Nanobody design against a Streptococcus TetR family regulator

The target is a TetR family transcriptional regulator from Streptococcus.

Target sequence: MPKGTRENIINAFFSLASKHPSSTHFTLTQIAKEAGISRQSIYQNHFNNYNELIQYIHEMIDADIHSHIEQDLTTKDPITLFCDNIIPLLYSKRTWLRCLYTTAADPSWRSFLQITYGKWLKENISPTEVDLQMPKPFLQELFLLNILNIIQLWISQEFPTPPDIFKKQFILLLKTPYIEFVS

Starting nanobody, numbered sequentially along the chain: DVQLVESGGGLVQPGGSLRLSCAASGFTFNDYAMGWFRQAPGKEREFIGAIYPLTESAFYAISEKGRFTISRDNSKNTLYLQMNSLRPEDTAVYYCAKLEPPFGGSVSFADYWGQGTLVTVSS

All structures and binding changes described here are computed predictions, not laboratory measurements.

Incorporating T55->K, E100->D and F109->D into the binder is predicted to reduce affinity. In the starting design, T55 in CDR2 rests against target Y56, E59 and M60 and hydrogen bonds to E59. In CDR3, E100 forms a salt bridge with target K119, and F109 lies against that same lysine. The candidate cannot be placed reliably on the target, and no single swap can be blamed. The starting design remains the running best.

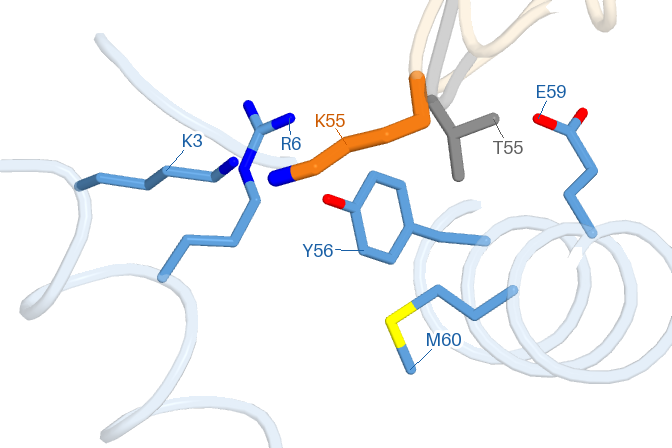
T55->K overlaid on the earlier pose, with the old side chain gray, the new one orange and target residues, including Y56, E59 and M60, blue. Each close-up shows one of several predicted models, with close polar atoms joined by dashes; some don't hold up in repeat predictions, and the text doesn't count them.

With D31->R applied in CDR1, predicted binding is greatly enhanced. D31 only grazes target Q55, whereas R31 hydrogen bonds to it through its backbone. That bond does not require an arginine, so part of the benefit may come from replacing a negative charge with a positive one near an acidic target helix. This candidate becomes the running best.

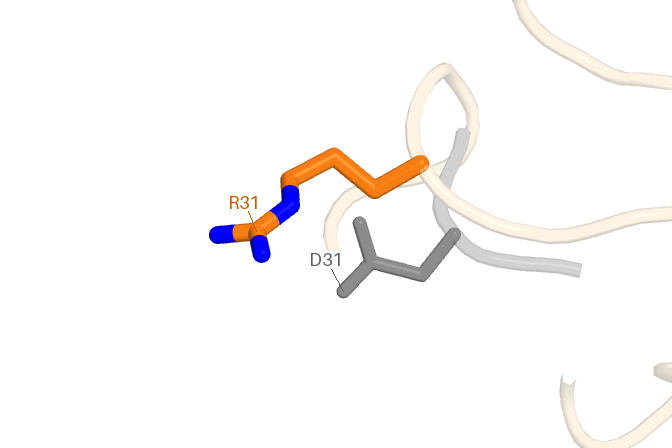
D31->R, with no target residue near enough to be drawn.

The L54->D variant's modelled grip on the target is far looser than before. L54 in CDR2 nestles among target E52, Q55, Y56 and E59, with a backbone hydrogen bond to E59. The aspartate version has no dependable pose, plausibly because it removes nonpolar surface and brings a negative charge close to glutamates. L54 stays.

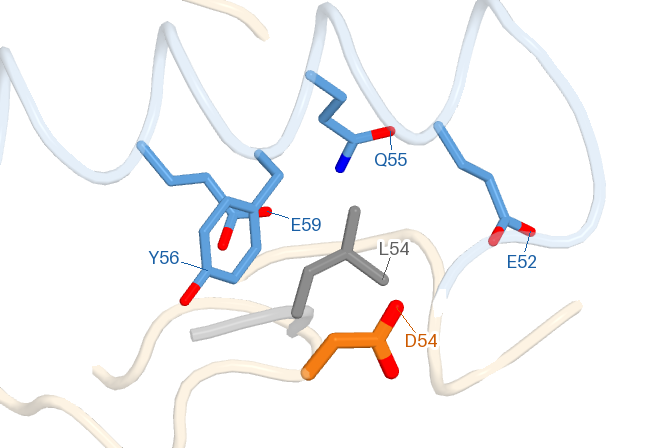
L54->D overlaid on the earlier pose, beside target E52, Q55, Y56 and E59.

Under the P53->A swap in CDR2, interaction with the target is expected to be favoured. Proline leans on target E59, while alanine makes a backbone hydrogen bond to it, possibly using the amide hydrogen that proline lacks. Binder T55 loses its side-chain bond to target E59, and binder I62 its contact with target E70, so the contacts only partly explain the gain. A53 enters the running best.

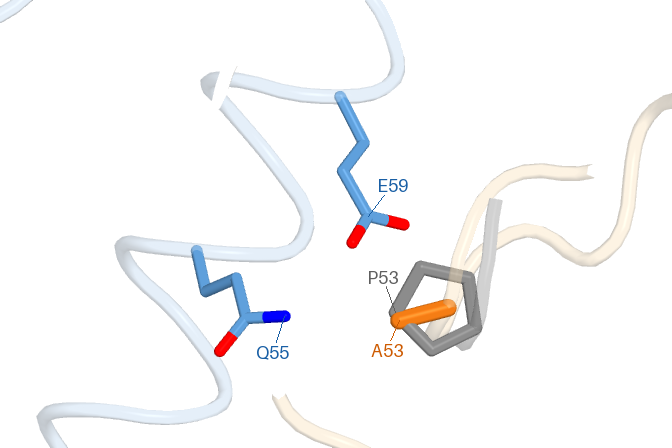
P53->A beside target Q55 and E59.

For A53->P together with T55->M, the computed binding result is a gain over the running best. The restored proline again leans on target E59. M55 keeps the threonine's contacts with target Y56, E59 and M60 and also reaches A63, while binder F109 picks up target W120. This candidate differs from the earlier D31->R design only by T55->M, so the advance over that design belongs to methionine, whose longer nonpolar chain probably covers the helix better. P53 and M55 are carried forward.

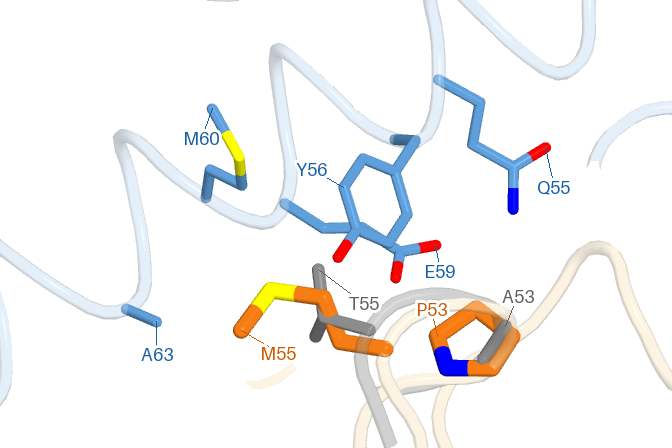
A53->P and T55->M with target Q55, Y56, E59, M60 and A63.

Incorporating Y52->G and M55->S is predicted to reduce affinity sharply. Y52 in CDR2 lies across target E59, D62 and A63, hydrogen bonding to D62 and to the backbone of A63, and M55 covers the neighbouring patch. Shrinking both presumably removes much of the loop's contact surface, and no reliable pose emerges. Neither swap is kept.

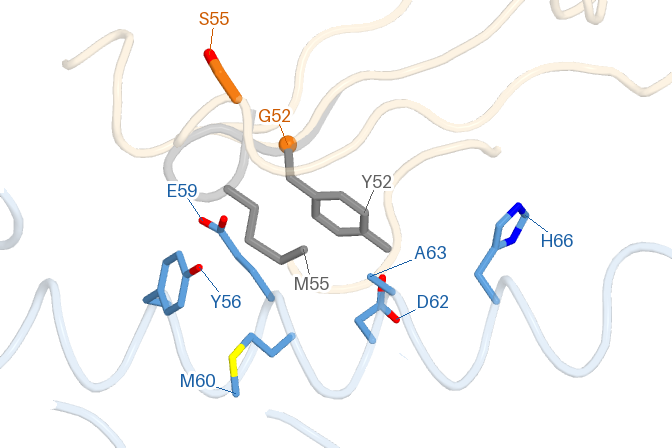
Y52->G and M55->S overlaid on the earlier pose, near target Y56, E59, M60, D62 and A63.

With Y52->F applied, modelled binding is greatly reduced. Phenylalanine still sits against target E59, D62 and A63, but the hydrogen bonds to D62 and the A63 backbone disappear. The two side chains differ only by a hydroxyl, which suggests that this group is an important anchor. The running best keeps its tyrosine.

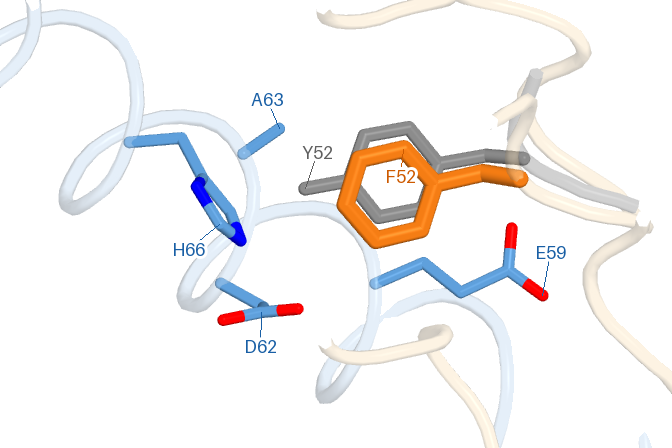
Y52->F facing target E59, D62, A63 and H66.

The Y52->G variant's predicted grip is far looser than that of the running best. Glycine gives up both the ring that covers target E59, D62 and A63 and the hydroxyl that bonds there, leaving the binder's placement uncertain. This swap is therefore enough for a large loss even with M55 intact, and it is dropped.

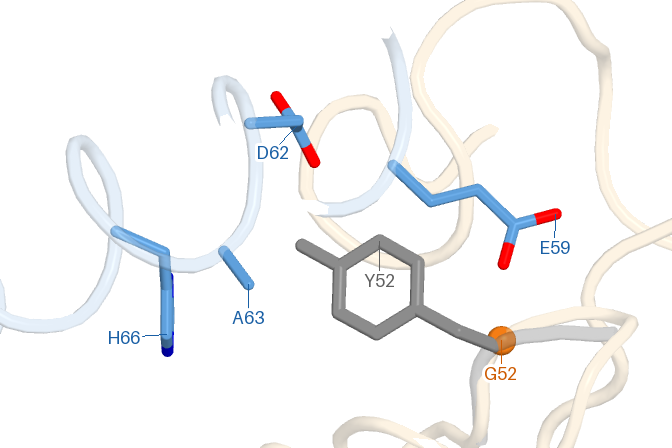
Y52->G overlaid on the earlier pose, facing target E59, D62, A63 and H66.

Under the combined swaps E56->L, E100->G and P101->G, interaction with the target is expected to be favoured. Binder position 56 in CDR2 has no stable contact before or after. In CDR3, E100 brushes target K119 and P101 rests on target T116, while neither glycine holds a contact.

The binder also shifts its pose. Its R31 gains a backbone hydrogen bond to target Q55 as its N30 loses one, and target E70 gains a contact with binder F59 and a backbone bond from framework I62. Binder S108 and F109 let go of target E123 and W120, respectively. A more flexible loop or less negative charge may allow this resettling, but the swaps cannot be credited separately. All three join the running best.

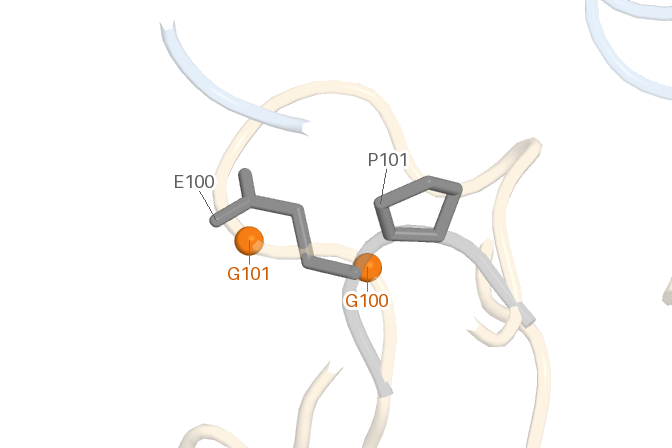
E100->G and P101->G, with the old binder overlaid on the new pose and no target residue near enough to be drawn.

For F103->D, G104->R and S106->R in CDR3, the computed binding result is a large loss relative to the running best. F103 sits against target S111, F112 and I115, whereas D103 only skims target S108. G104 grazes target Q55, and R104 finds no lasting partner. S106 hydrogen bonds to target D62 and touches T116, but R106 merely brushes target F112 and T116. The pose moves, and contacts with target E70 and Q71 are lost. Both the charge at a nonpolar patch and the added bulk could contribute. None of the swaps is kept.

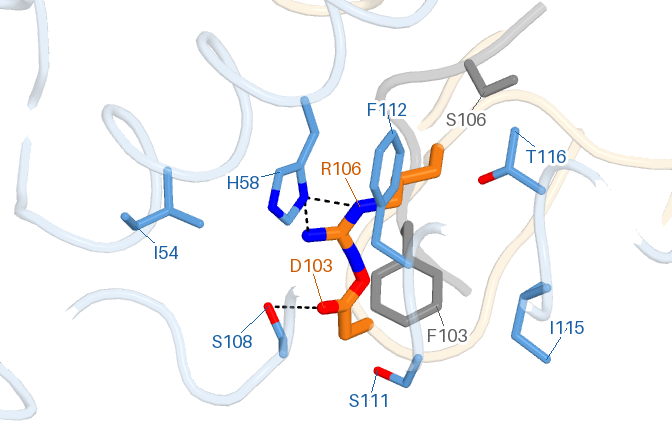
F103->D and S106->R with target residues including S108, S111, F112, I115 and T116.

Incorporating F109->W is predicted to reduce affinity. F109 lies against target T116 and K119, while tryptophan keeps only K119, and neighbouring binder S108 loses its hydrogen bond to target D62. The larger ring seems to fit less well and to disturb the loop, so F109 stays.

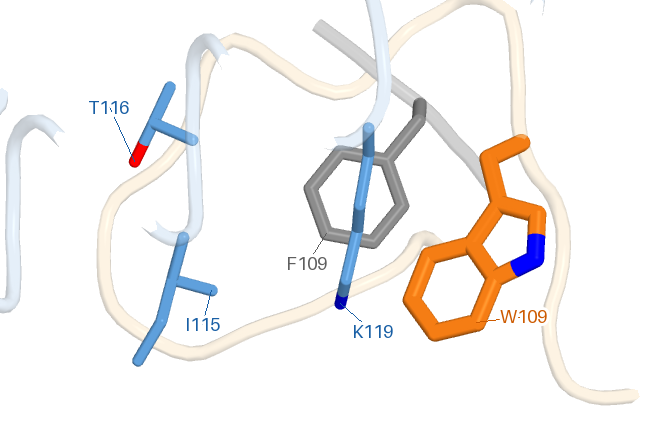
F109->W near target I115, T116 and K119.

With G105->Y applied in CDR3, predicted binding is greatly reduced. G105 makes only glancing contact with target Q55, H58, E59 and D62. Tyrosine presses against target Q55, H58, E59 and F112 and hydrogen bonds to H58. Elsewhere, however, binder R31 loses its bond to target Q55, and target E70 loses its contact with binder F59 and its bond from I62. The ring may gain its local contacts at the expense of how the whole binder sits. It is not adopted.

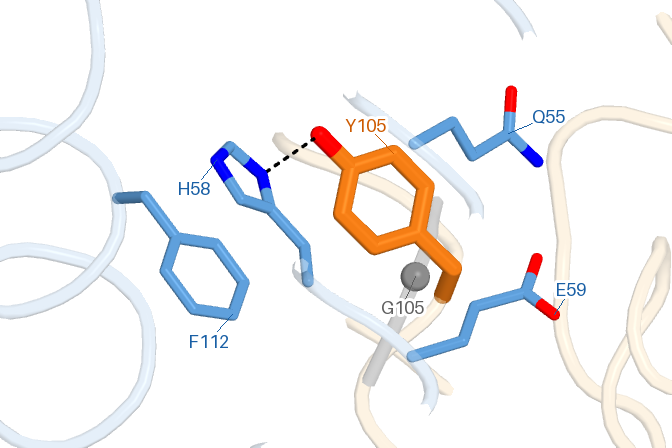
G105->Y among target Q55, H58, E59 and F112.

The F59->Q variant's modelled grip is far looser than before. F59 in CDR2 rests on target H66 and E70, whereas glutamine turns to target A63 and bonds to its backbone. CDR3 gains a contact with target E123 and a salt bridge from binder D111 to target K119, but hydrogen bonds to target Q55 and D62 and a contact with target S111 are lost. The new interactions apparently cannot replace an aromatic ring against H66, and F59 is retained.

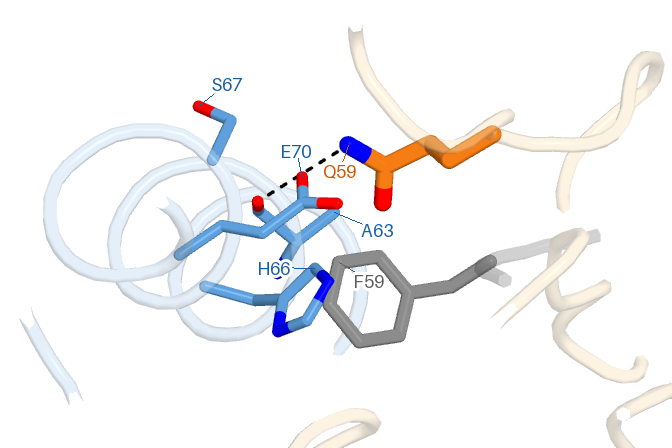
F59->Q beside target A63, H66, S67 and E70.

Under the G105->D swap, interaction with the target is expected to be strongly disfavoured. Aspartate holds no steady contact where glycine skims the helix around target E59 and D62. Binder S106 and S108 lose interactions with target D62, and binder F109 trades target T116 for W120, although binder D111 gains a salt bridge to target K119. Charge repulsion may contribute, but since tyrosine also fares badly, a need for glycine's small size or backbone freedom is the likelier shared cause. G105 stays.

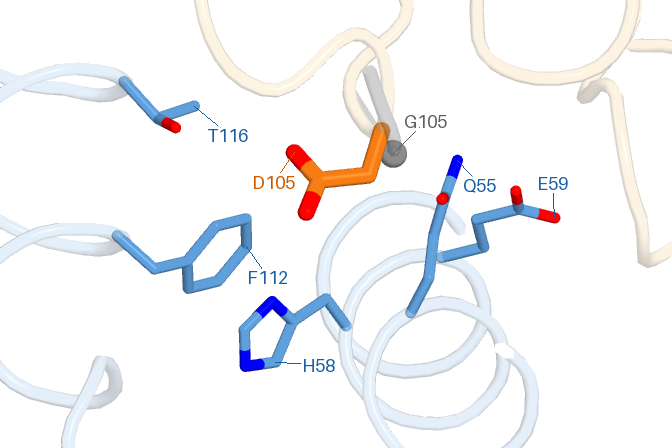
G105->D with target Q55, H58, E59, F112 and T116.

For L54->Y, the computed binding result is a loss relative to the running best. Tyrosine keeps leucine's contacts with target E52, Q55, Y56 and E59 and adds a backbone hydrogen bond to target R6, while binder I62 loses its bond to target E70. The local contacts do not explain the loss. L54 is retained.

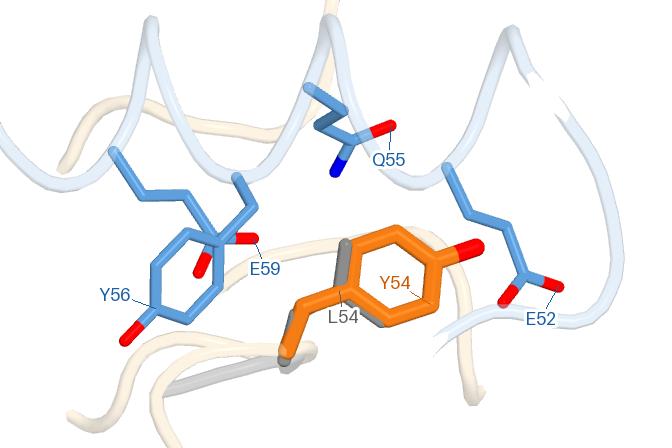
L54->Y beside target E52, Q55, Y56 and E59.

The best design overall carries D31->R, T55->M, E56->L, E100->G and P101->G. It is predicted to bind far better than the starting nanobody, and its interface is modelled with confidence.

Final sequence: DVQLVESGGGLVQPGGSLRLSCAASGFTFNRYAMGWFRQAPGKEREFIGAIYPLMLSAFYAISEKGRFTISRDNSKNTLYLQMNSLRPEDTAVYYCAKLGGPFGGSVSFADYWGQGTLVTVSS

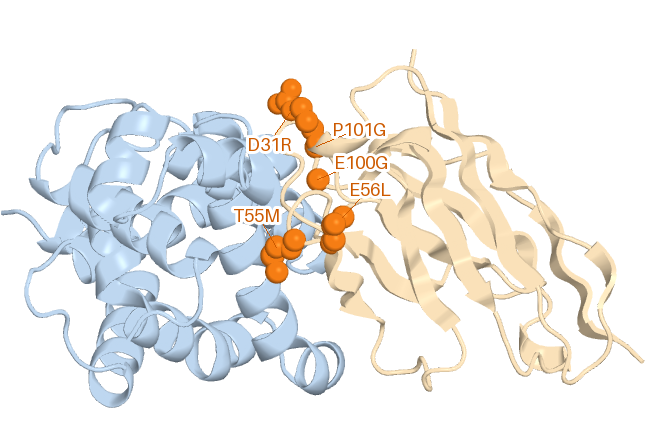
The whole final complex, with the target pale blue, the binder pale orange and side chains that differ from the start as orange spheres.

The predictions favour a binder whose CDR2 lies along the acidic target helix from E52 to Q71. On the binder, this means tyrosine at 52 with its hydroxyl bonded to target D62 and A63, leucine at 54, a long nonpolar methionine at 55, and phenylalanine at 59 against target H66 and E70. Framework I62 meets the end of this stretch, and arginine is preferred to aspartate at binder position 31.

In CDR3, the favoured arrangement has glycine at 105, phenylalanine rather than tryptophan at 109, and serines at 106 and 108 bonding to target D62. Binder F103 on the target's F112 and I115 patch belongs to this arrangement too, though F103, S106, L56, G100 and G101 are supported only by grouped swaps. The predictions argue against aspartate at binder position 54 or 105, bulky rings at either site, and removing the hydroxyl at 52 or the ring at 59.